# Minibinder designs against a PH domain-containing protein from Actinomycetes

Target sequence: MSSQTLAQWVSAIGSAGSLLGFAAYVWIMLLNRKDSVEVRQEQQAQGVTAWLDDGERHERDEDYVLCVHNGGDSPVFNVRCLFSLPSSDDQHAVELALLPPAHDAVRSLPFGSDEVSREELYSAPAVPEMRFTDSHGTHWGRDGHGQLHRVENRGVRRRPDHRSGEDTGRDDSDWETAHRERAGATQS

Starting binder: SIWENDFYITDEQYEEFIKLQEKNGVSEVPEFQRIMKKLEKLDEDDRQTILLIMYKALKEYDEEVNQ

Computed backbone of the complex, before any changes:
Amino acid sequence: MSSQTLAQWVSAIGSAGSLLGFAAYVWIMLLNRKDSVEVRQEQQAQGVTAWLDDGERHERDEDYVLCVHNGGDSPVFNVRCLFSLPSSDDQHAVELALLPPAHDAVRSLPFGSDEVSREELYSAPAVPEMRFTDSHGTHWGRDGHGQLHRVENRGVRRRPDHRSGEDTGRDDSDWETAHRERAGATQS
Amino acid sequence: SIWENDFYITDEQYEEFIKLQEKNGVSEVPEFQRIMKKLEKLDEDDRQTILLIMYKALKEYDEEVNQ
């Protein structure tokens, strides 16, 4: 399922070029990360949307799909969509590693009209929340009301350092053994 | 919320990323090597963000070609 967005890229560029295409987009992100104008970034991010829909409208055999649209002129990355249904406690998540500019991604849902009515599909709780990263490295979220906001990374506390004010050769969480220390913790 | 830690690569993901690079022959590609060197010079937030993006993209690629 998550491979369809990358496969769409591969189809547009050709199989042999898929990794080169990805490398080109990452290179563009590296070049653009300091050149952003905040208003322009927000305007681009406003064009990134998701909704639940009939599979038939998207030429799919499945009853229901999730659609993600990038209306901007730059790719977006690490796209995650989360929604729930009024009839269930379950949350559903869909992920895309990347979504090219001016493209839609379509993902089949693990339920159909036997389990969920169309009326429920279009209900307010089924409106997806989103998270994604733009080509300038800025993180965005869209809540269930369609409101866009910037997202700051939470959960991994940057240790001040220069470091944490002690020689912490045995403090594994700061810099050496925890997965977060591969990233270093000097900023956030 | 389930969105916590979504923007930083974990140690487990990074270890998998290294394995995926070797499996798919990416570690020897000059363009990839240049990107990895550039990452060393970024501040940590940018570095973590780009590493996670590269990991997820390579993981999707691997699943596409090896599934």

Every structure and effect on binding described here comes from computational prediction, so each is a plausible estimate and none is a measurement.

## 1. Position 8

The first design edits the binder from Y to F at position 8, and predicted affinity is about level with the incumbent, the best design so far. Binder Y8, in the N-terminal loop, rests on target N153 and V156. In a shifted pose, F8 keeps N153 and meets R154 and G155, so the hydroxyl appears dispensable. The starting binder remains the incumbent.

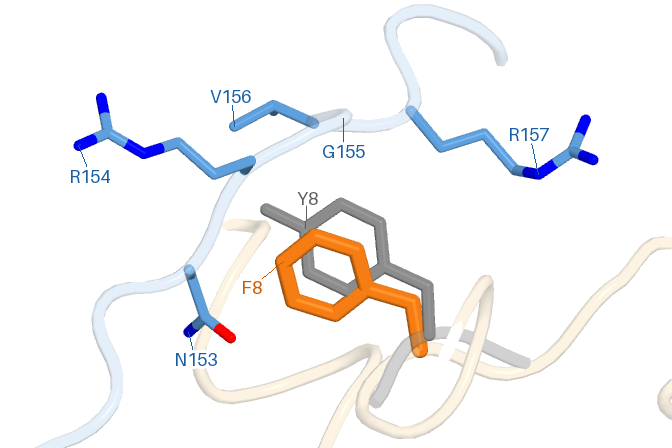
Y to F at position 8 near target N153 and V156, with the old binder overlaid on the new pose (old side chain gray, new orange, target blue). In every panel, a dashed line is a polar contact in that particular model; only those that persist from model to model count as bonds in the text.

## 2. Positions 6 and 57

With D to Y at position 6 and A to M at position 57, the predicted effect is negative. Binder D6 forms a salt bridge with target R80, while A57, in helix 3, sits against target F22. The pair removes a charge and adds bulk, but the new pose is too uncertain to show which matters. Both edits are dropped.

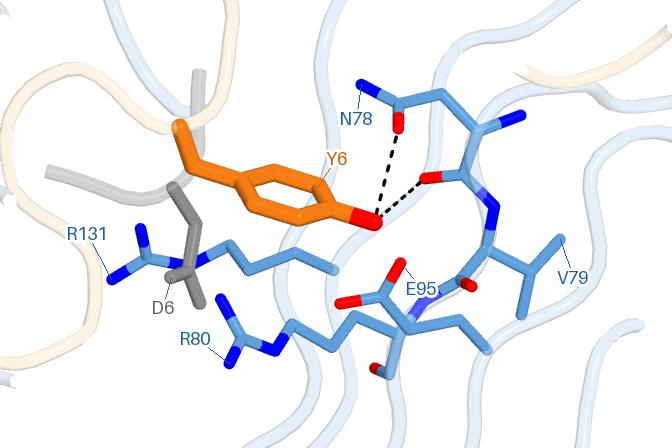
D to Y at position 6, with target N78, R80 and R131.

## 3. Positions 6 and 46

This design combines D to Y at position 6 with D to E at position 46. Predicted affinity is lower, and neither edit is kept. The binder's original aspartates pair with target R80 and R33, respectively. Disturbing both salt bridges may be costly, though no reliable pose emerges to confirm it.

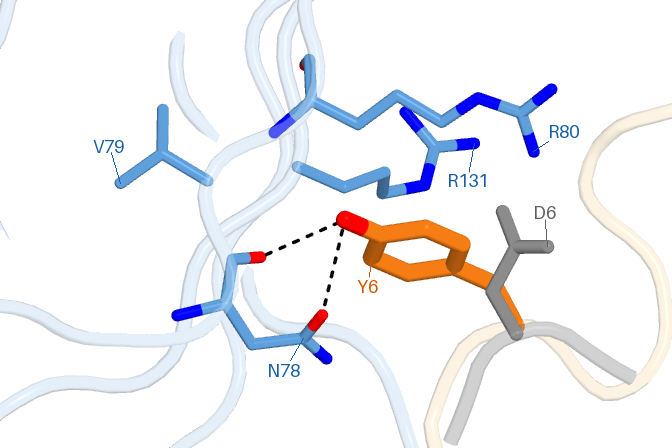
D to Y at position 6, beside target N78, V79 and R80.

## 4. Positions 10 and 49

The edits T to S at position 10 and T to V at position 49 have a negative predicted effect, so the incumbent stands. Binder T10 has no stable target contact, whereas T49, in helix 3, hydrogen-bonds to target H139. Valine is similar in size but cannot make that bond. This is a possible cause, although the pose is uncertain and the edits are not separated.

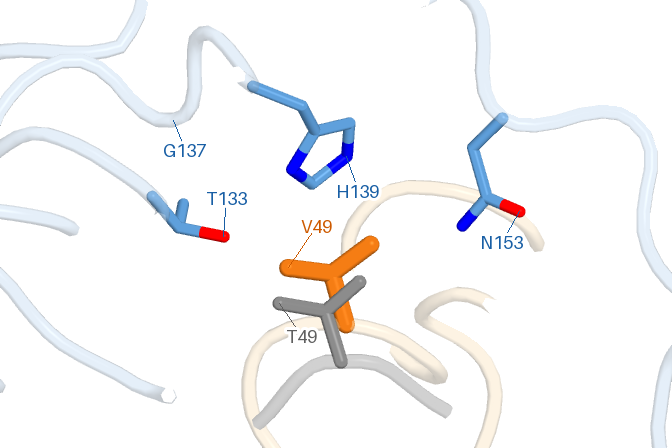
T to V at position 49, near target T133 and H139.

## 5. Positions 43 and 64

Predicted affinity falls with D to Q at position 43 and E to R at position 64. Neither original binder residue touches the target consistently, and the variant cannot be placed with confidence. The binder's charge becomes more positive, but the contacts do not explain the loss. The pair is discarded.

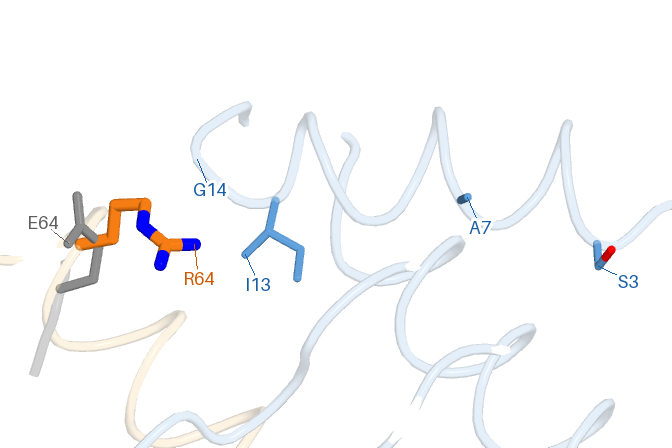
E to R at position 64, with target S3, A7 and I13.

## 6. Position 10

For T to H at position 10, the predicted effect is negative. In the binder's N-terminal loop, T10 has no lasting target contact, and H10 only grazes target P160 as the pose moves. Threonine may help cap the helix that follows, a job histidine does less well. T10 stays.

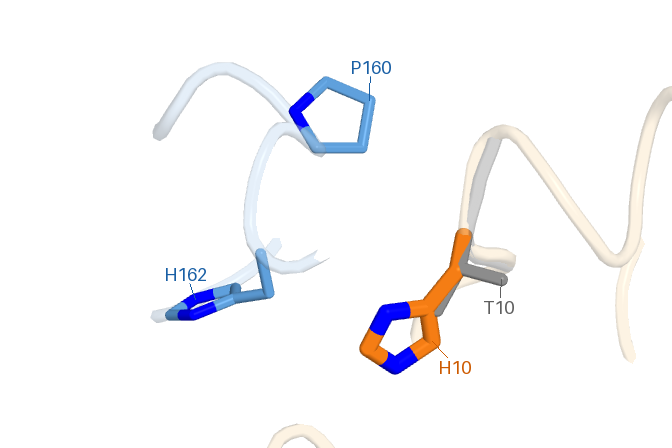
T to H at position 10 near target P160 and H162, with the old binder overlaid on the new pose.

## 7. Position 46

On its own, D to E at position 46 leaves predicted affinity essentially unchanged. Binder D46, in helix 3, pairs with target R33, but the longer E46 finds no steady partner in the shifted pose. That salt bridge therefore seems expendable, which points toward Y6 as the liability in design 3. The incumbent is retained.

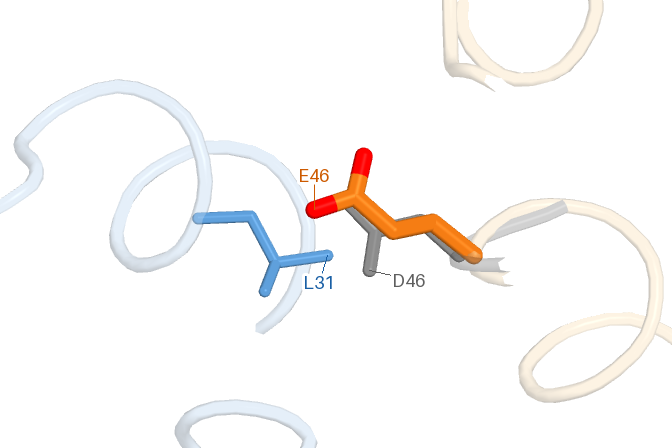
D to E at position 46 near target L31, with the old binder overlaid on the new pose.

## 8. Positions 14 and 42

Together, Y to P at position 14 and L to A at position 42 give a strongly negative predicted effect and no dependable pose. Binder Y14 has no steady target contact but lies in helix 1, which proline could disrupt. Binder L42, in a loop, leans on target R33, and alanine offers less surface. Either could contribute, and both are rejected.

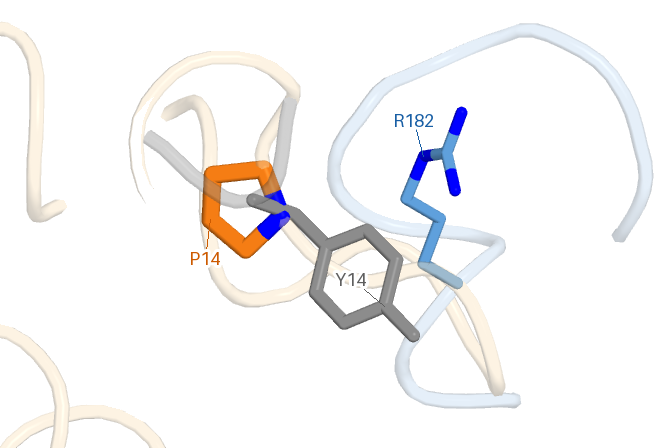
Y to P at position 14 near target R182, with the variant overlaid on the earlier pose.

## 9. Positions 46 and 53

After D to W at position 46 and I to M at position 53, predicted affinity is much lower. Binder D46 pairs with target R33, and I53 nestles among target M29, F77 and T133. A bulky ring could crowd the first site, and flexible methionine could fit the second less well. With the pose unresolved, both ideas remain conjecture, and the incumbent holds.

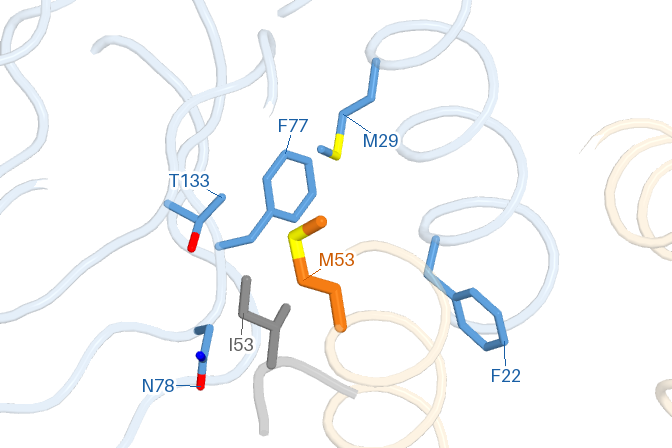
I to M at position 53, among target F22, M29, F77 and T133.

## 10. Position 47

The predicted effect of R to A at position 47 is negative. Binder R47, in helix 3, makes no persistent target contact, yet the model cannot settle on a pose without it. The contacts offer no explanation, and R47 is kept.

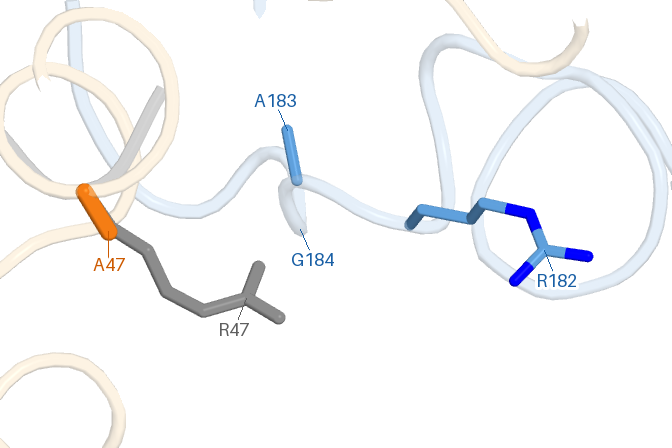
R to A at position 47 near target R182 and A183, with the variant overlaid on the earlier pose.

## 11. Positions 43 and 61

A design with D to E at position 43 and Y to F at position 61 has a roughly neutral predicted effect. Binder position 43 lacks a steady contact with either side chain. In helix 3, F61 preserves the tyrosine's contact with target L19 and adds S15 as the pose shifts, suggesting that the ring suffices. Neither edit is carried forward.

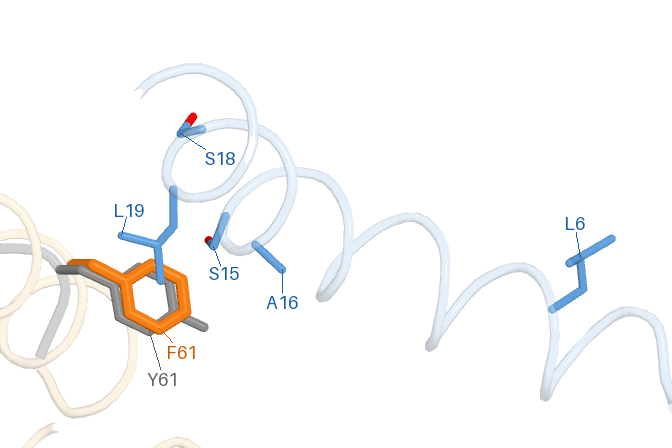
Y to F at position 61, near target S15 and L19.

## 12. Positions 56 and 64

Predicted affinity drops sharply with K to R at position 56 and E to M at position 64. Binder K56 hydrogen-bonds to target N78 and forms a salt bridge with E95, close to the like-charged R80. Arginine's larger head may fit this spot poorly. However, the pose is unreliable, and replacing binder E64, which has no steady contact, could also matter. The incumbent stays.

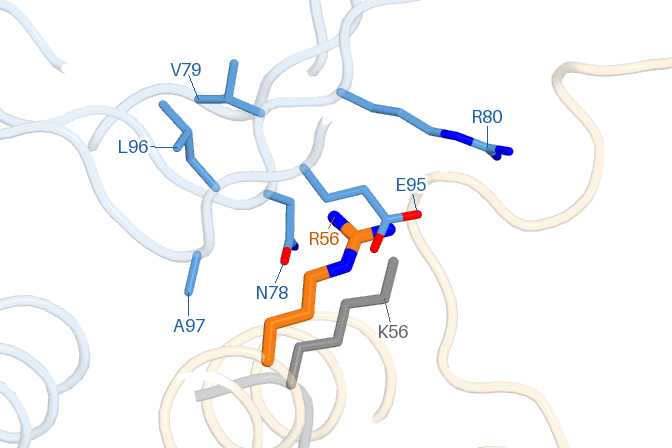
K to R at position 56, with target N78, R80 and E95.

## 13. Positions 8 and 40

Here the edits are Y to F at position 8 and E to P at position 40, and predicted affinity is higher. Binder F8 keeps target N153 and trades V156 for R157. In helix 2, where E40 had no steady partner, P40 lies against target W175, a pairing that suits proline's nonpolar ring. As the pose shifts, binder I53 gains target F22 and binder I35 loses target W27.

Since F8 alone was neutral, P40 is the likelier source of the gain, though the two may cooperate. This design becomes the incumbent.

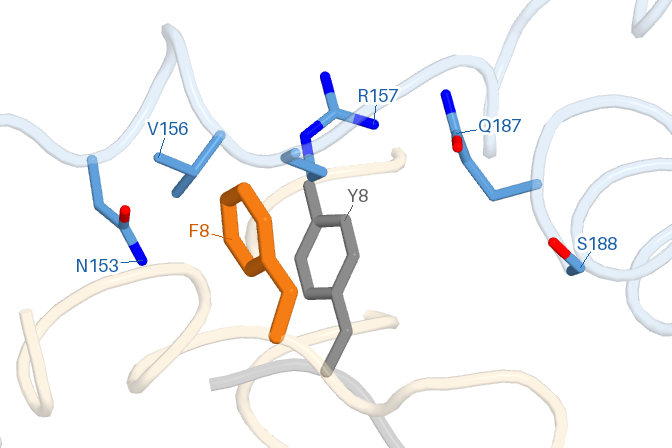
Y to F at position 8, near target N153, V156 and R157.

## 14. Positions 42 and 53

With L to R at position 42 and I to G at position 53, the predicted effect is large and negative. In the incumbent, binder L42 touches target L30 and R33, while I53 contacts target F22, M29, F77 and T133. Arginine could repel R33, and glycine could both empty a hydrophobic site and loosen helix 3. No trustworthy pose distinguishes these possibilities, and both edits are dropped.

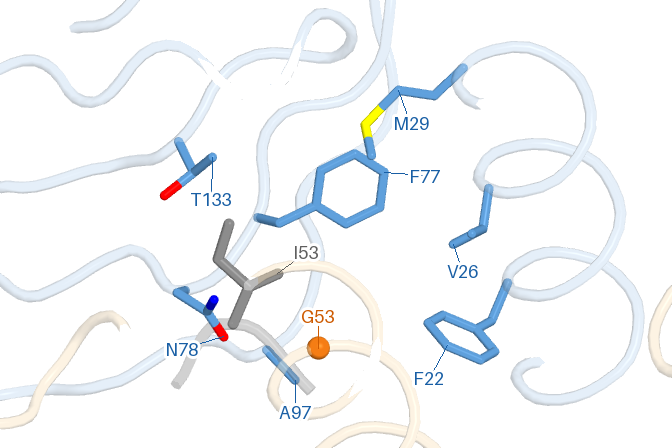
I to G at position 53, among target F22, M29, F77 and T133.

## 15. Position 3

Predicted affinity is lower for W to D at position 3. Binder W3 spreads across target strand residues R80, L82, M130 and R131, and hydrogen-bonds to E129. D3 holds none of these contacts, and in the altered pose binder I50 also loses target M29. Despite its arginines, this patch seems to prefer a broad ring to a small acid. W3 stays.

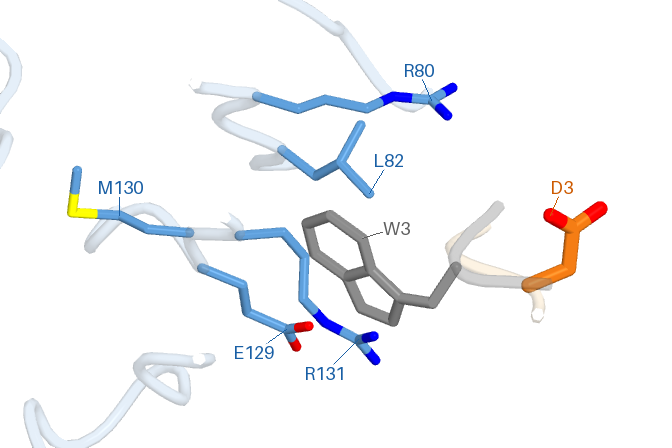
W to D at position 3, with target R80, L82, E129 and R131.

## 16. Positions 2 and 6

The combination of I to V at position 2 and D to Y at position 6 has a positive predicted effect. Binder V2 retains target L82 but gives up the isoleucine's packing against R80. Binder Y6 sacrifices a salt bridge, by now with target R131, yet lies against R80 and R131 and hydrogen-bonds to N78. The pose shifts, and binder F7 gains target F132.

Aromatic rings pack well against arginine, but designs 2 and 3 also contained Y6 and had lower predicted affinity. Its value may depend on the smaller V2 or on the edits from design 13. Both edits enter the incumbent.

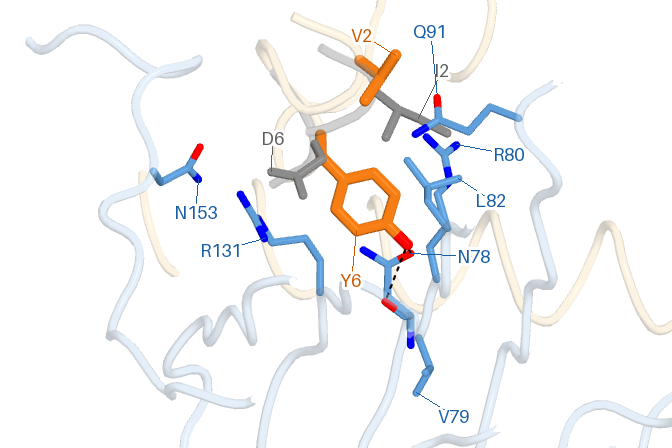
I to V at position 2 and D to Y at position 6, with target N78, R80, L82 and R131.

## 17. Position 64

Predicted affinity rises with E to A at position 64. Binder E64, late in helix 3, only brushes target S15, and A64 has no steady contact in the shifted pose. Alanine may stabilize the helix or remove an unhelpful charge, but the contacts do not establish a cause. The edit is kept.

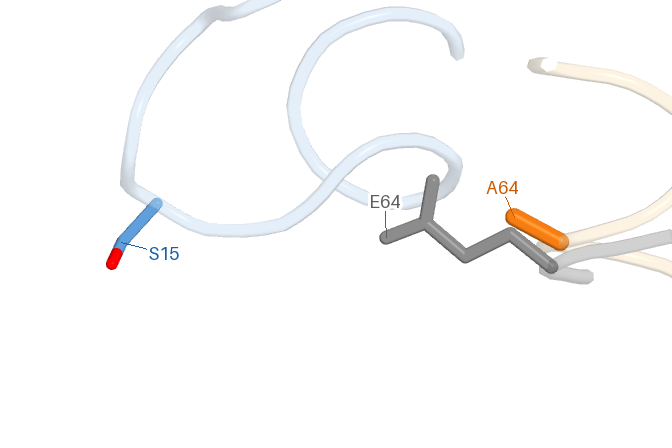
E to A at position 64, near target S15.

## The final design and what the target favors

The best design overall is design 17, which carries V2, Y6, F8, P40 and A64. Its predicted affinity is much higher than the starting binder's, and its interface is modelled with confidence.

Final binder: SVWENYFFITDEQYEEFIKLQEKNGVSEVPEFQRIMKKLPKLDEDDRQTILLIMYKALKEYDEAVNQ

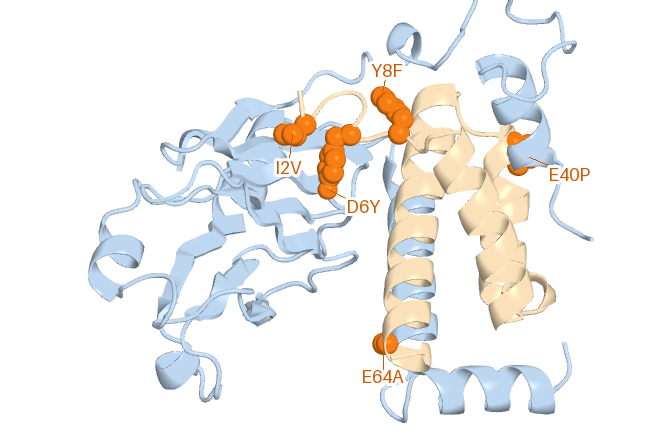
The final complex, with the target pale blue, the binder pale orange and the edited side chains as orange spheres.

The predictions favor aromatic side chains in the binder's N-terminal loop. Binder W3 and Y6 cover the target strands around R80 and R131, with Y6 favorable only alongside V2, F8 and P40. Binder F7 reaches target F132, H139 and V151.

The target's helical face favors nonpolar partners. Binder I35, L42 and I50 meet target L30, binder I53 and A57 meet target F22, and an aromatic at binder position 61 meets target L19. Among polar contacts, the final model retains binder K56 with target N78 and E95, while the salt bridge from binder D46 looks optional. Proline at binder position 40, which ends up against target A183, and alanine at 64 are also favored.

The single edits to avoid are aspartate at binder position 3, histidine at 10 and alanine at 47. Replacing binder L42, I53 or K56, or putting proline in helix 1, also looks risky, although those large predicted losses all come from paired edits.